User: The target is a DUF1566 domain-containing protein from Anaerovibrio.

Target sequence: MINLYCNNPTAGKKDGTAISQDNTQTAPLAVTLKLQEQKAVKCAIRTDTGYKTVDGVNISFAYYDGAEYQTTGGNIGNWYVCMDNNYSTAEDALSKGKWGHSADITADVTDTNVILWVKYDATNETTPINDTSTAVCLKTTVEAV

Starting minibinder: GEEEIDVENLFRLRAFRPKPGDPEEQKEFVEEQIRANRKEYEELAKEGKMPKEVAEEVIEEFEKQARESYELQ

Modelled complex:
């Protein structure tokens, strides 16, 4: 009842492309980057129409070890999130964002977009990757409205 | 509001970075990943898990981004 969206979502709207909520590789949120760079992508979260969050939303990352999701492992430490602050470009978000391995939204999330940014940091990476083992974890409580 | 429901929703990510160093090895890695990615999405479309048009869009976008990753080395 709460989903993650990509494809240039607009704050306060219901646009963007839903990211798959399963263990398959269908429609992941993709970050493709050059050697030793960081790259951020614009995302949104919103509830389904008719729902809202209570007690805020926690955003974190999880690693799929082949059987279940774990809080550590793989390349999880290279993924970061920050909440939007009217960044006009991904470069603005990269330079100005308060990046961490988790974020909290304290306000209620409703059925319109709340913008956040997700990045992968390959600055110290020396090997090629095509890694789909990490997921964004949205943790909250929802109620009907 | 009605009954409160706790949720923990997981959304799959992909990180793709070409091999650093030798340009020819980078090219080989990128082209192999493009082929593997195409095979994966074409199979999803054949299995009816994804519309063919959507699969082709994902394949083409990955190909474009992946090749850009080594052309600017």
């Amino acid at each position: 009842m709460i989903n993650l969206y990509c494809n240039n979502p607009t704050a306060g709207k219901k646009d963007g492309t839903a990211i798959s909520q399963d263990n398959t590789q269908t429609a992941p949120l993709a970050v493709t980057l050059k050697l030793q760079e960081q790259k951020a992508v614009k995302c949104a979260i919103r509830t389904d129409t008719g729902y809202k969050t209570v007690d805020g939303v926690n955003i974190s990352f999880a690693y799929y070890d082949g059987a279940e999701y774990q809080t550590t492992g793989g390349n999880i430490g290279n993924w970061y999130v920050c909440m939007d602050n009217n960044y006009s470009t991904a470069e603005d978000a990269l330079s100005k964002g308060k990046w961490g391995h988790s974020a909290d939204i304290t306000a209620d999330v409703t059925d319109t977009n709340v913008i956040l940014w997700v990045k992968y940091d390959a600055t110290n990476e020396t090997t090629p990757i095509n890694d789909t083992s990490t997921a964004v974890c949205l943790k909250t409580t929802v109620e009907a409205v | 509001g009605e009954e409160e429901i706790d949720v923990e929703n997981l959304f799959r990510l992909r990180a793709f970075r070409p091999k650093p160093g030798d340009p020819e090895e980078q090219k080989e890695f990128v082209e192999e990943q493009i082929r593997a990615n195409r095979k994966e999405y074409e199979e999803l479309a054949k299995e009816g898990k994804m519309p063919k048009e959507v699969a082709e869009e994902v394949i083409e976008e990955f190909e474009k981004q992946a090749r850009e990753s080594y052309e600017l080395q």

Reply: All structures and changes in binding discussed here are predictions, not measurements.

User: What does L72E do to the binder?

Reply: Predicted binding is about the same. Leu72, in a binder loop, rests against target Lys34, while glutamate only grazes it. That contact seems dispensable, and the parent sequence stays.

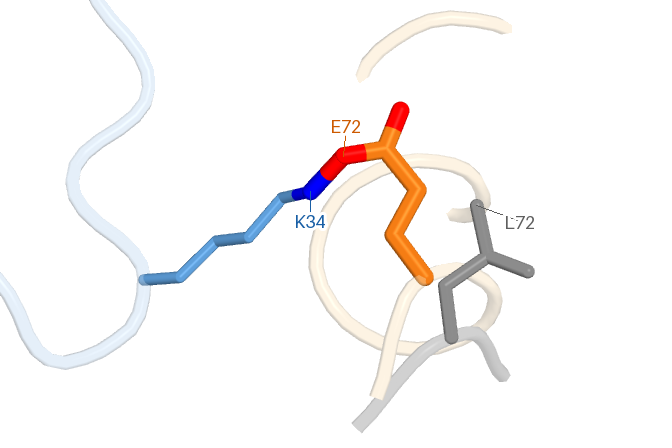
L72E near target Lys34, with the old binder overlaid on the new pose, the old side chain gray, the new one orange and the target blue. Only one of the repeated predictions is pictured each time, with dashes for its possible hydrogen bonds; the text follows the consensus of the predictions, so the two can differ.

User: What about D6A, L10F and P20A together?

Reply: This variant is predicted to bind much like the parent, so it is not kept. On the binder's strand, Ala6 gives up a hydrogen bond to target Thr141, while Phe10 keeps leucine's contacts with target Tyr69, Ala135 and Cys137 and adds Ala62. Ala20 touches target Leu35 as proline does. Losses and gains may cancel.

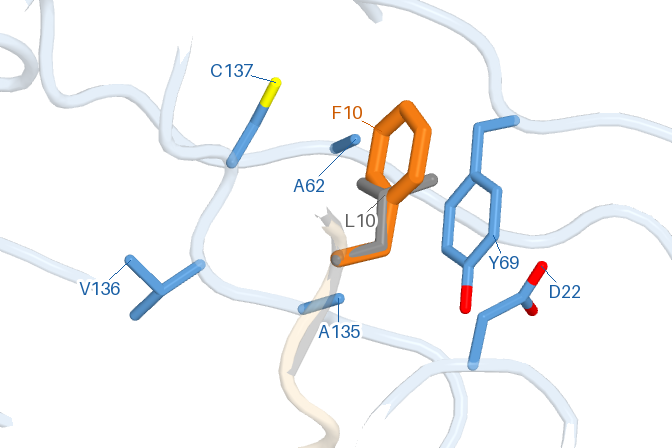
L10F with target Ala62, Tyr69, Ala135 and Cys137.

User: And R12Y?

Reply: Predicted binding is weaker, and the mutation is dropped. Binder Arg12 lies against target Asn23, Pro28 and Thr132. With tyrosine there is no reliable pose to compare, though a rigid aromatic ring may fit poorly among these mostly polar loops.

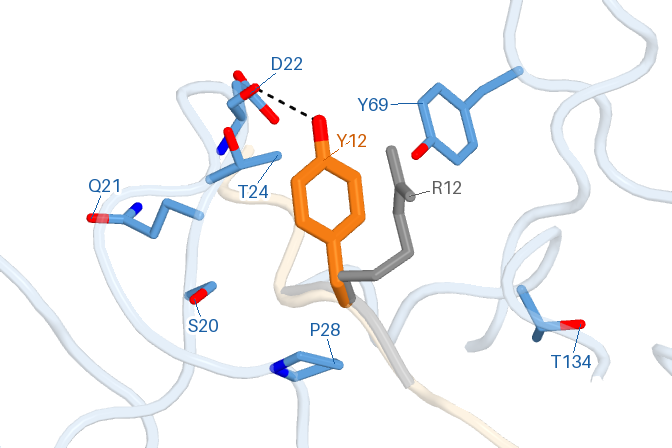
R12Y among target Ser20, Gln21, Asp22, Thr24 and Pro28.

User: How does E2Q fare?

Reply: It leaves predicted binding essentially unchanged and is not adopted. Glu2, in a binder loop, has no lasting target contact, and glutamine merely brushes target Glu143 and Ala144.

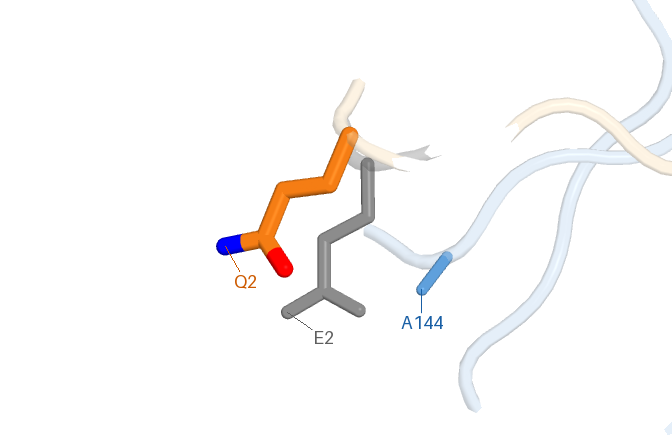
E2Q beside target Ala144.

User: What happens with D6T, R17I and E57K?

Reply: The variant is predicted to bind better and becomes the parent sequence. Binder Ile17 loses arginine's hydrogen bond to the backbone of target Thr127, but keeps its backbone pairing with Ile129 and adds contacts with Lys34, Leu35 and Pro128. A branched hydrocarbon plausibly suits that largely nonpolar patch. Binder Thr6 preserves the hydrogen bond to target Thr141, and Lys57, on the second helix, makes no lasting contact. No single mutation can be credited.

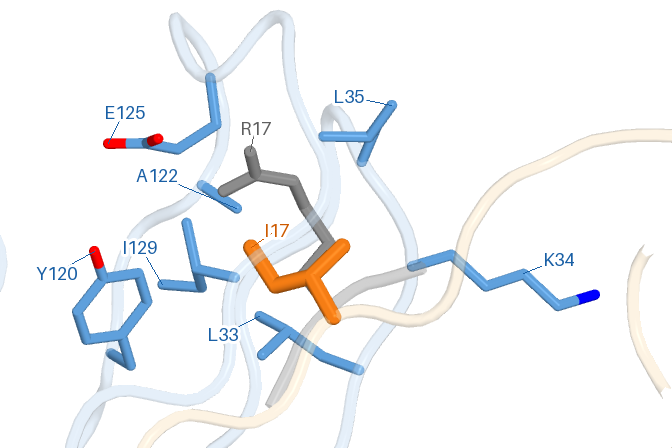
R17I among target Leu33, Lys34, Leu35, Glu125 and Ile129.

User: What does R12N do on that parent?

Reply: Predicted binding holds level, so binder Arg12 stays. Arginine here hydrogen-bonds to target Tyr69 and the backbone of Thr132. Asparagine bonds instead to target Ser20 and Thr24, apparently an even trade between polar partners.

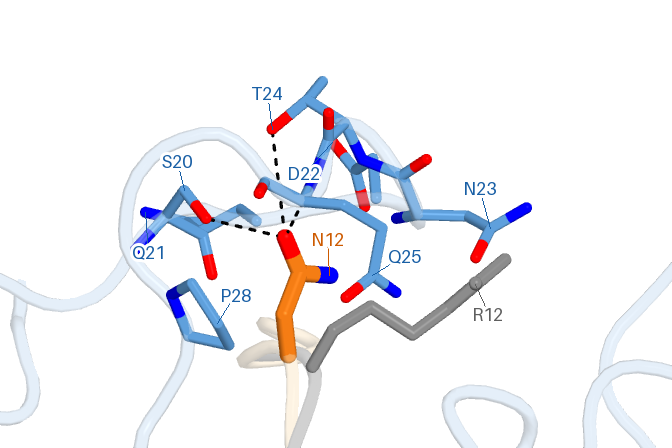
R12N along the target loop from Ser20 to Gln25.

User: How about E3N, E8P and F16L?

Reply: Together they are predicted to bind worse and are discarded. Binder Pro8 loses glutamate's contact with target Cys137, and nearby Asn9 loses its hydrogen bond to the backbone of target Ile2. Proline lacks an amide hydrogen and may distort the strand. Binder Leu16 keeps its backbone pairing and residue 3 remains peripheral, but neither can be cleared of blame.

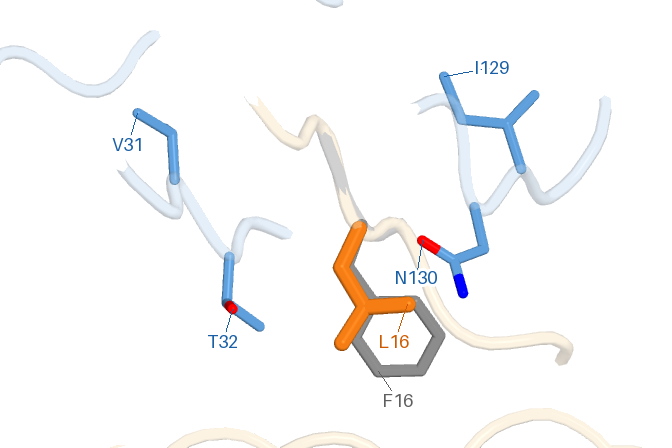
F16L with target Val31, Thr32, Ile129 and Asn130.

User: And E3K, N9Y and L13K?

Reply: Predicted binding is far weaker, with no dependable pose, so the parent stands. Binder Leu13 normally nestles among target Leu29, Phe61, Trp79 and Val136, where burying a lysine's charge would probably be costly. Tyr9 also removes the asparagine that bonds to target Ile2, while residue 3 has little contact to lose. Their effects cannot be separated.

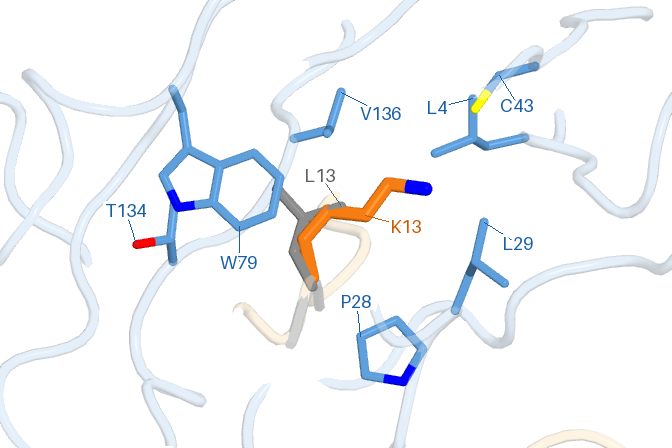
L13K among target Leu4, Leu29, Trp79 and Val136.

User: What does Q65I give?

Reply: Stronger predicted binding, and it is carried forward. In the parent, Gln65 on the binder's second helix only skims target Ala30 and Thr32. Isoleucine settles against Thr32, perhaps because its branched shape fits the threonine's nonpolar face.

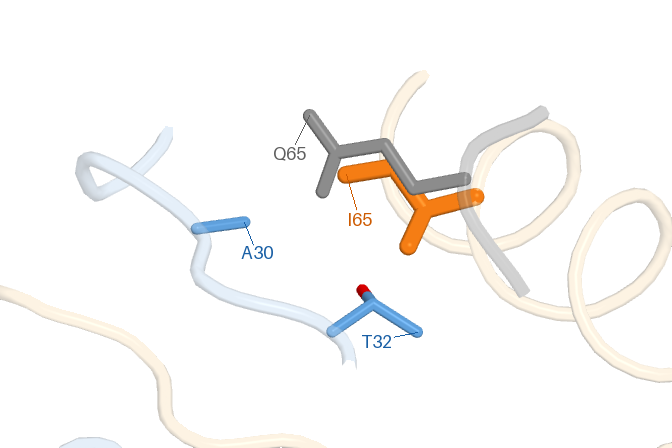
Q65I beside target Ala30 and Thr32.

User: What about E8R, F62R and I65L?

Reply: This combination is predicted to bind worse and is set aside. Binder Arg8 puts a positive charge next to target Lys139, where glutamate is complementary. On the binder's second helix, Arg62 loses phenylalanine's contact with target Asn130, and Leu65 loses isoleucine's with Thr32. Any of these could contribute.

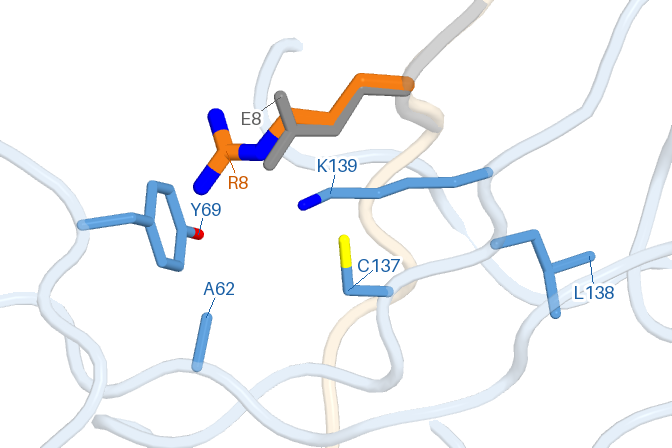
E8R near target Cys137, Leu138 and Lys139.

User: And F16Y alone?

Reply: Binding is predicted to weaken, so binder Phe16 remains. Tyrosine keeps the same backbone bonds to target Val31 and Leu33 and the same contact with Asn130. The contacts do not explain why an added hydroxyl hurts.

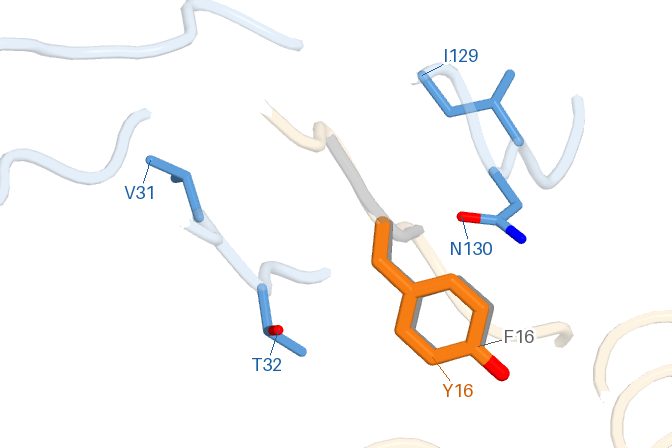
F16Y with target Val31, Thr32, Ile129 and Asn130.

User: How do Q33E, P51A and E61Y fare?

Reply: The variant is predicted to bind worse and is not kept. Glu33, on the binder's first helix, gains a hydrogen bond to target Asn130. Binder Tyr61 touches target Ala27 as glutamate does, and Ala51 loses only a faint contact with target Thr24. Nothing here clearly accounts for the decline.

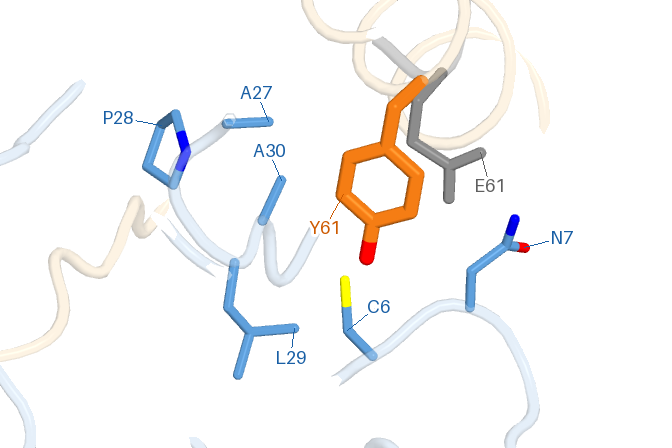
E61Y near target Ala27 and Pro28, with the old binder overlaid on the new pose.

User: What happens with L10R, L13I and R14G?

Reply: Predicted binding is much weaker, and the parent stays. Binder Gly14 keeps its backbone pairing but loses arginine's hydrogen bond to target Asn130 and its contacts with Ala30 and Thr132. Glycine may also loosen the strand. Binder Arg10 loses contact with target Ala135, while Ile13 touches the same residues as leucine, though its different branching could still matter.

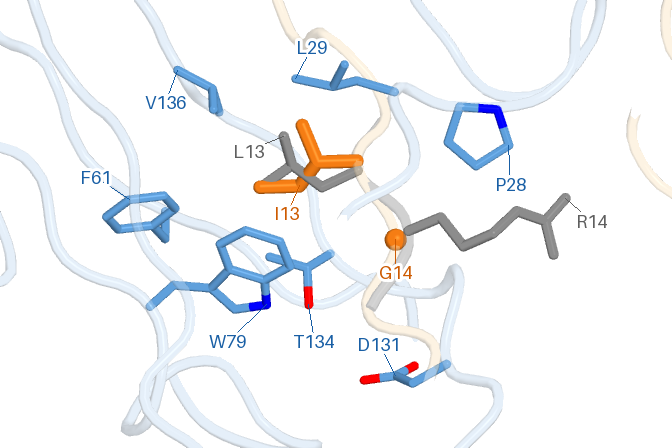
L13I and R14G with target Pro28, Leu29, Phe61, Trp79 and Val136.

User: And F16M, V54I and E61R?

Reply: These are predicted to bind worse and are left behind. Binder Met16 trades contact with target Asn130 for Thr32. On the binder's second helix, Ile54 loses valine's contact with target Gln25, and Arg61 loses glutamate's with Ala27. The cost may be shared among them.

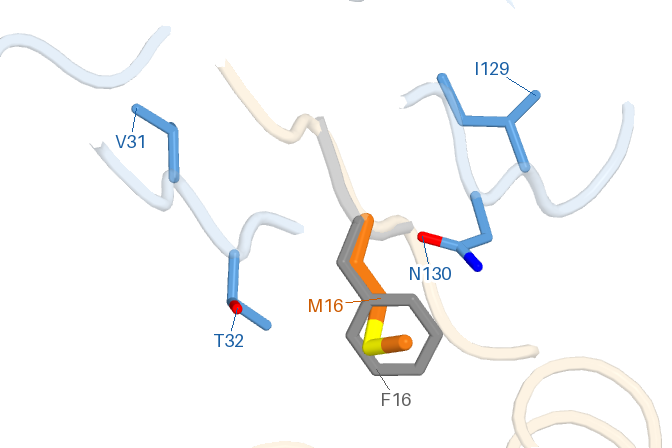
F16M with target Val31, Thr32, Ile129 and Asn130.

User: What does F29W do?

Reply: The variant is predicted to bind better and takes over as the parent sequence. Phe29, on the binder's first helix, rests on target Pro128. Tryptophan keeps that contact and also reaches Ile129. Aromatic rings pack well against proline, and the larger ring probably covers more of this surface.

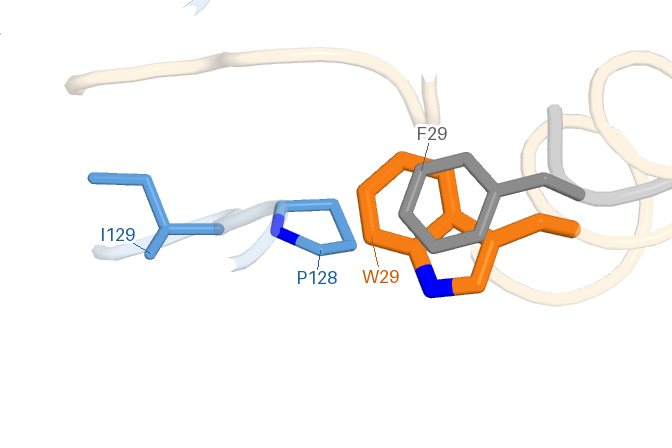
F29W beside target Pro128 and Ile129.

User: What about F11R, R14V and F16T?

Reply: Predicted binding is far weaker, no trustworthy pose emerges, and the variant is dropped. Binder Phe11 normally sits among target Leu4, Ile19 and Leu138, a greasy site that probably suits arginine poorly. Binder Val14 cannot supply arginine's hydrogen bond to target Asn130, and Thr16 removes the ring that lies against that same residue. Their individual costs are unknown.

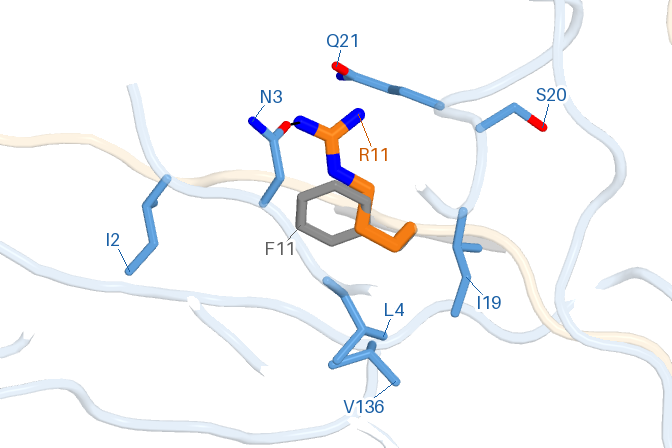
F11R among target Asn3, Leu4, Ile19 and Gln21.

User: And I17T?

Reply: There is no clear change in predicted binding, so binder Ile17 stays. Threonine loses contact with target Lys34 and Glu125, but still touches Leu33, Leu35 and Ile129 and adds a hydrogen bond to the Ile129 backbone. Either branched side chain seems to serve, so the site need not be purely hydrophobic.

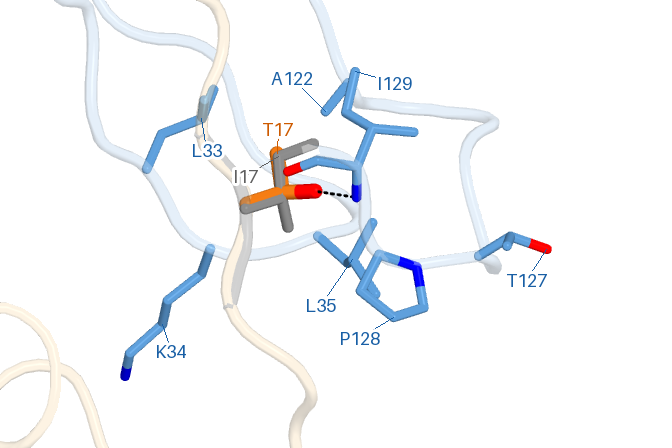
I17T among target Leu33, Lys34, Leu35 and Ile129.

User: How do L10M, R12E and M50Y fare?

Reply: Predicted binding is stronger, and all three are kept. Binder Glu12 gives up arginine's bonds to target Tyr69 and Thr132, and instead hydrogen-bonds to Ser20 and the backbone from Asp22 through Gln25. A carboxylate is well suited to accepting bonds from a loop's amide groups. Binder Met10 adds contact with target Ala62 but loses a backbone bond to Asp22, while Tyr50 loses methionine's contact with target Thr24. Glu12 is a plausible source of the gain, but is not tested alone.

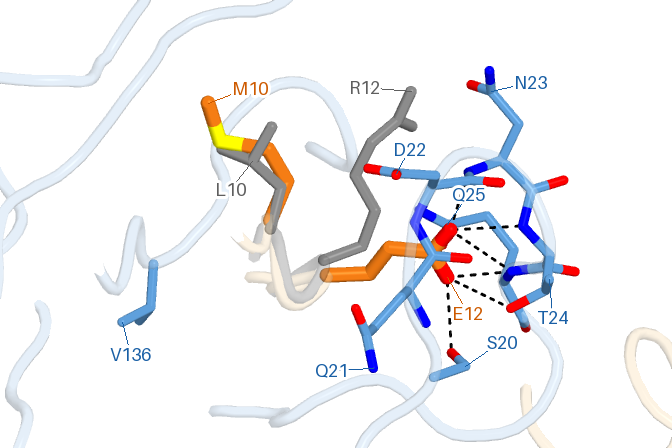
R12E and L10M with target Ser20 through Gln25 and Val136.

User: Which design is best overall?

Reply: That last variant, which is predicted to bind far better than the start and has a confidently modelled interface. It carries D6T, L10M, R12E, R17I, F29W, M50Y, E57K and Q65I.

Final sequence: GEEEITVENMFELRAFIPKPGDPEEQKEWVEEQIRANRKEYEELAKEGKYPKEVAEKVIEEFEKIARESYELQ

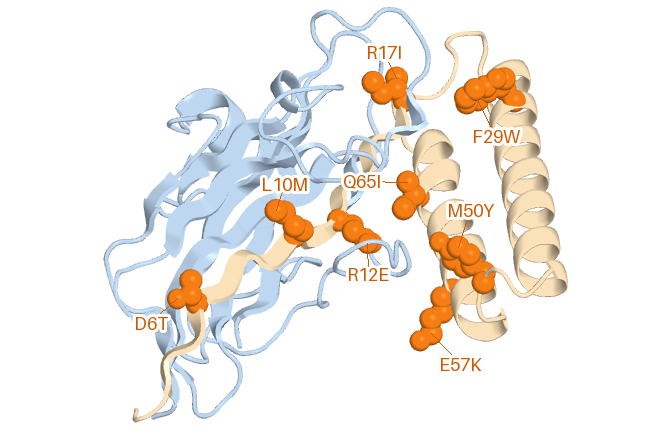
The final complex, with the target pale blue, the binder pale orange and side chains that differ from the start as orange spheres.

User: What does this target want from a binder?

Reply: The predictions favor a long strand, binder residues 5 to 17, whose backbone pairs with target strands around Leu29 to Leu33 and Ile129 to Val142. Binder Phe11 and Leu13 fill hydrophobic sites, and Met10 lies against target Tyr69 and Cys137. Position 12 favors a polar side chain, with glutamate cradled by the target's Ser20 to Gln25 loop in the best design. Binder Arg14 and Phe16 meet target Asn130, Glu8 forms a salt bridge with target Lys139, and position 17 accepts isoleucine or threonine.

On the binder's helices, the predictions favor tryptophan at 29 against target Pro128 and isoleucine at 65 near target Ala30 and Thr32, each a gain on its own. They disfavor tyrosine at 12 or 16. Judging only from combined mutations, they also argue against positive charge at 8, 11 or 13, and against proline or glycine within the strand.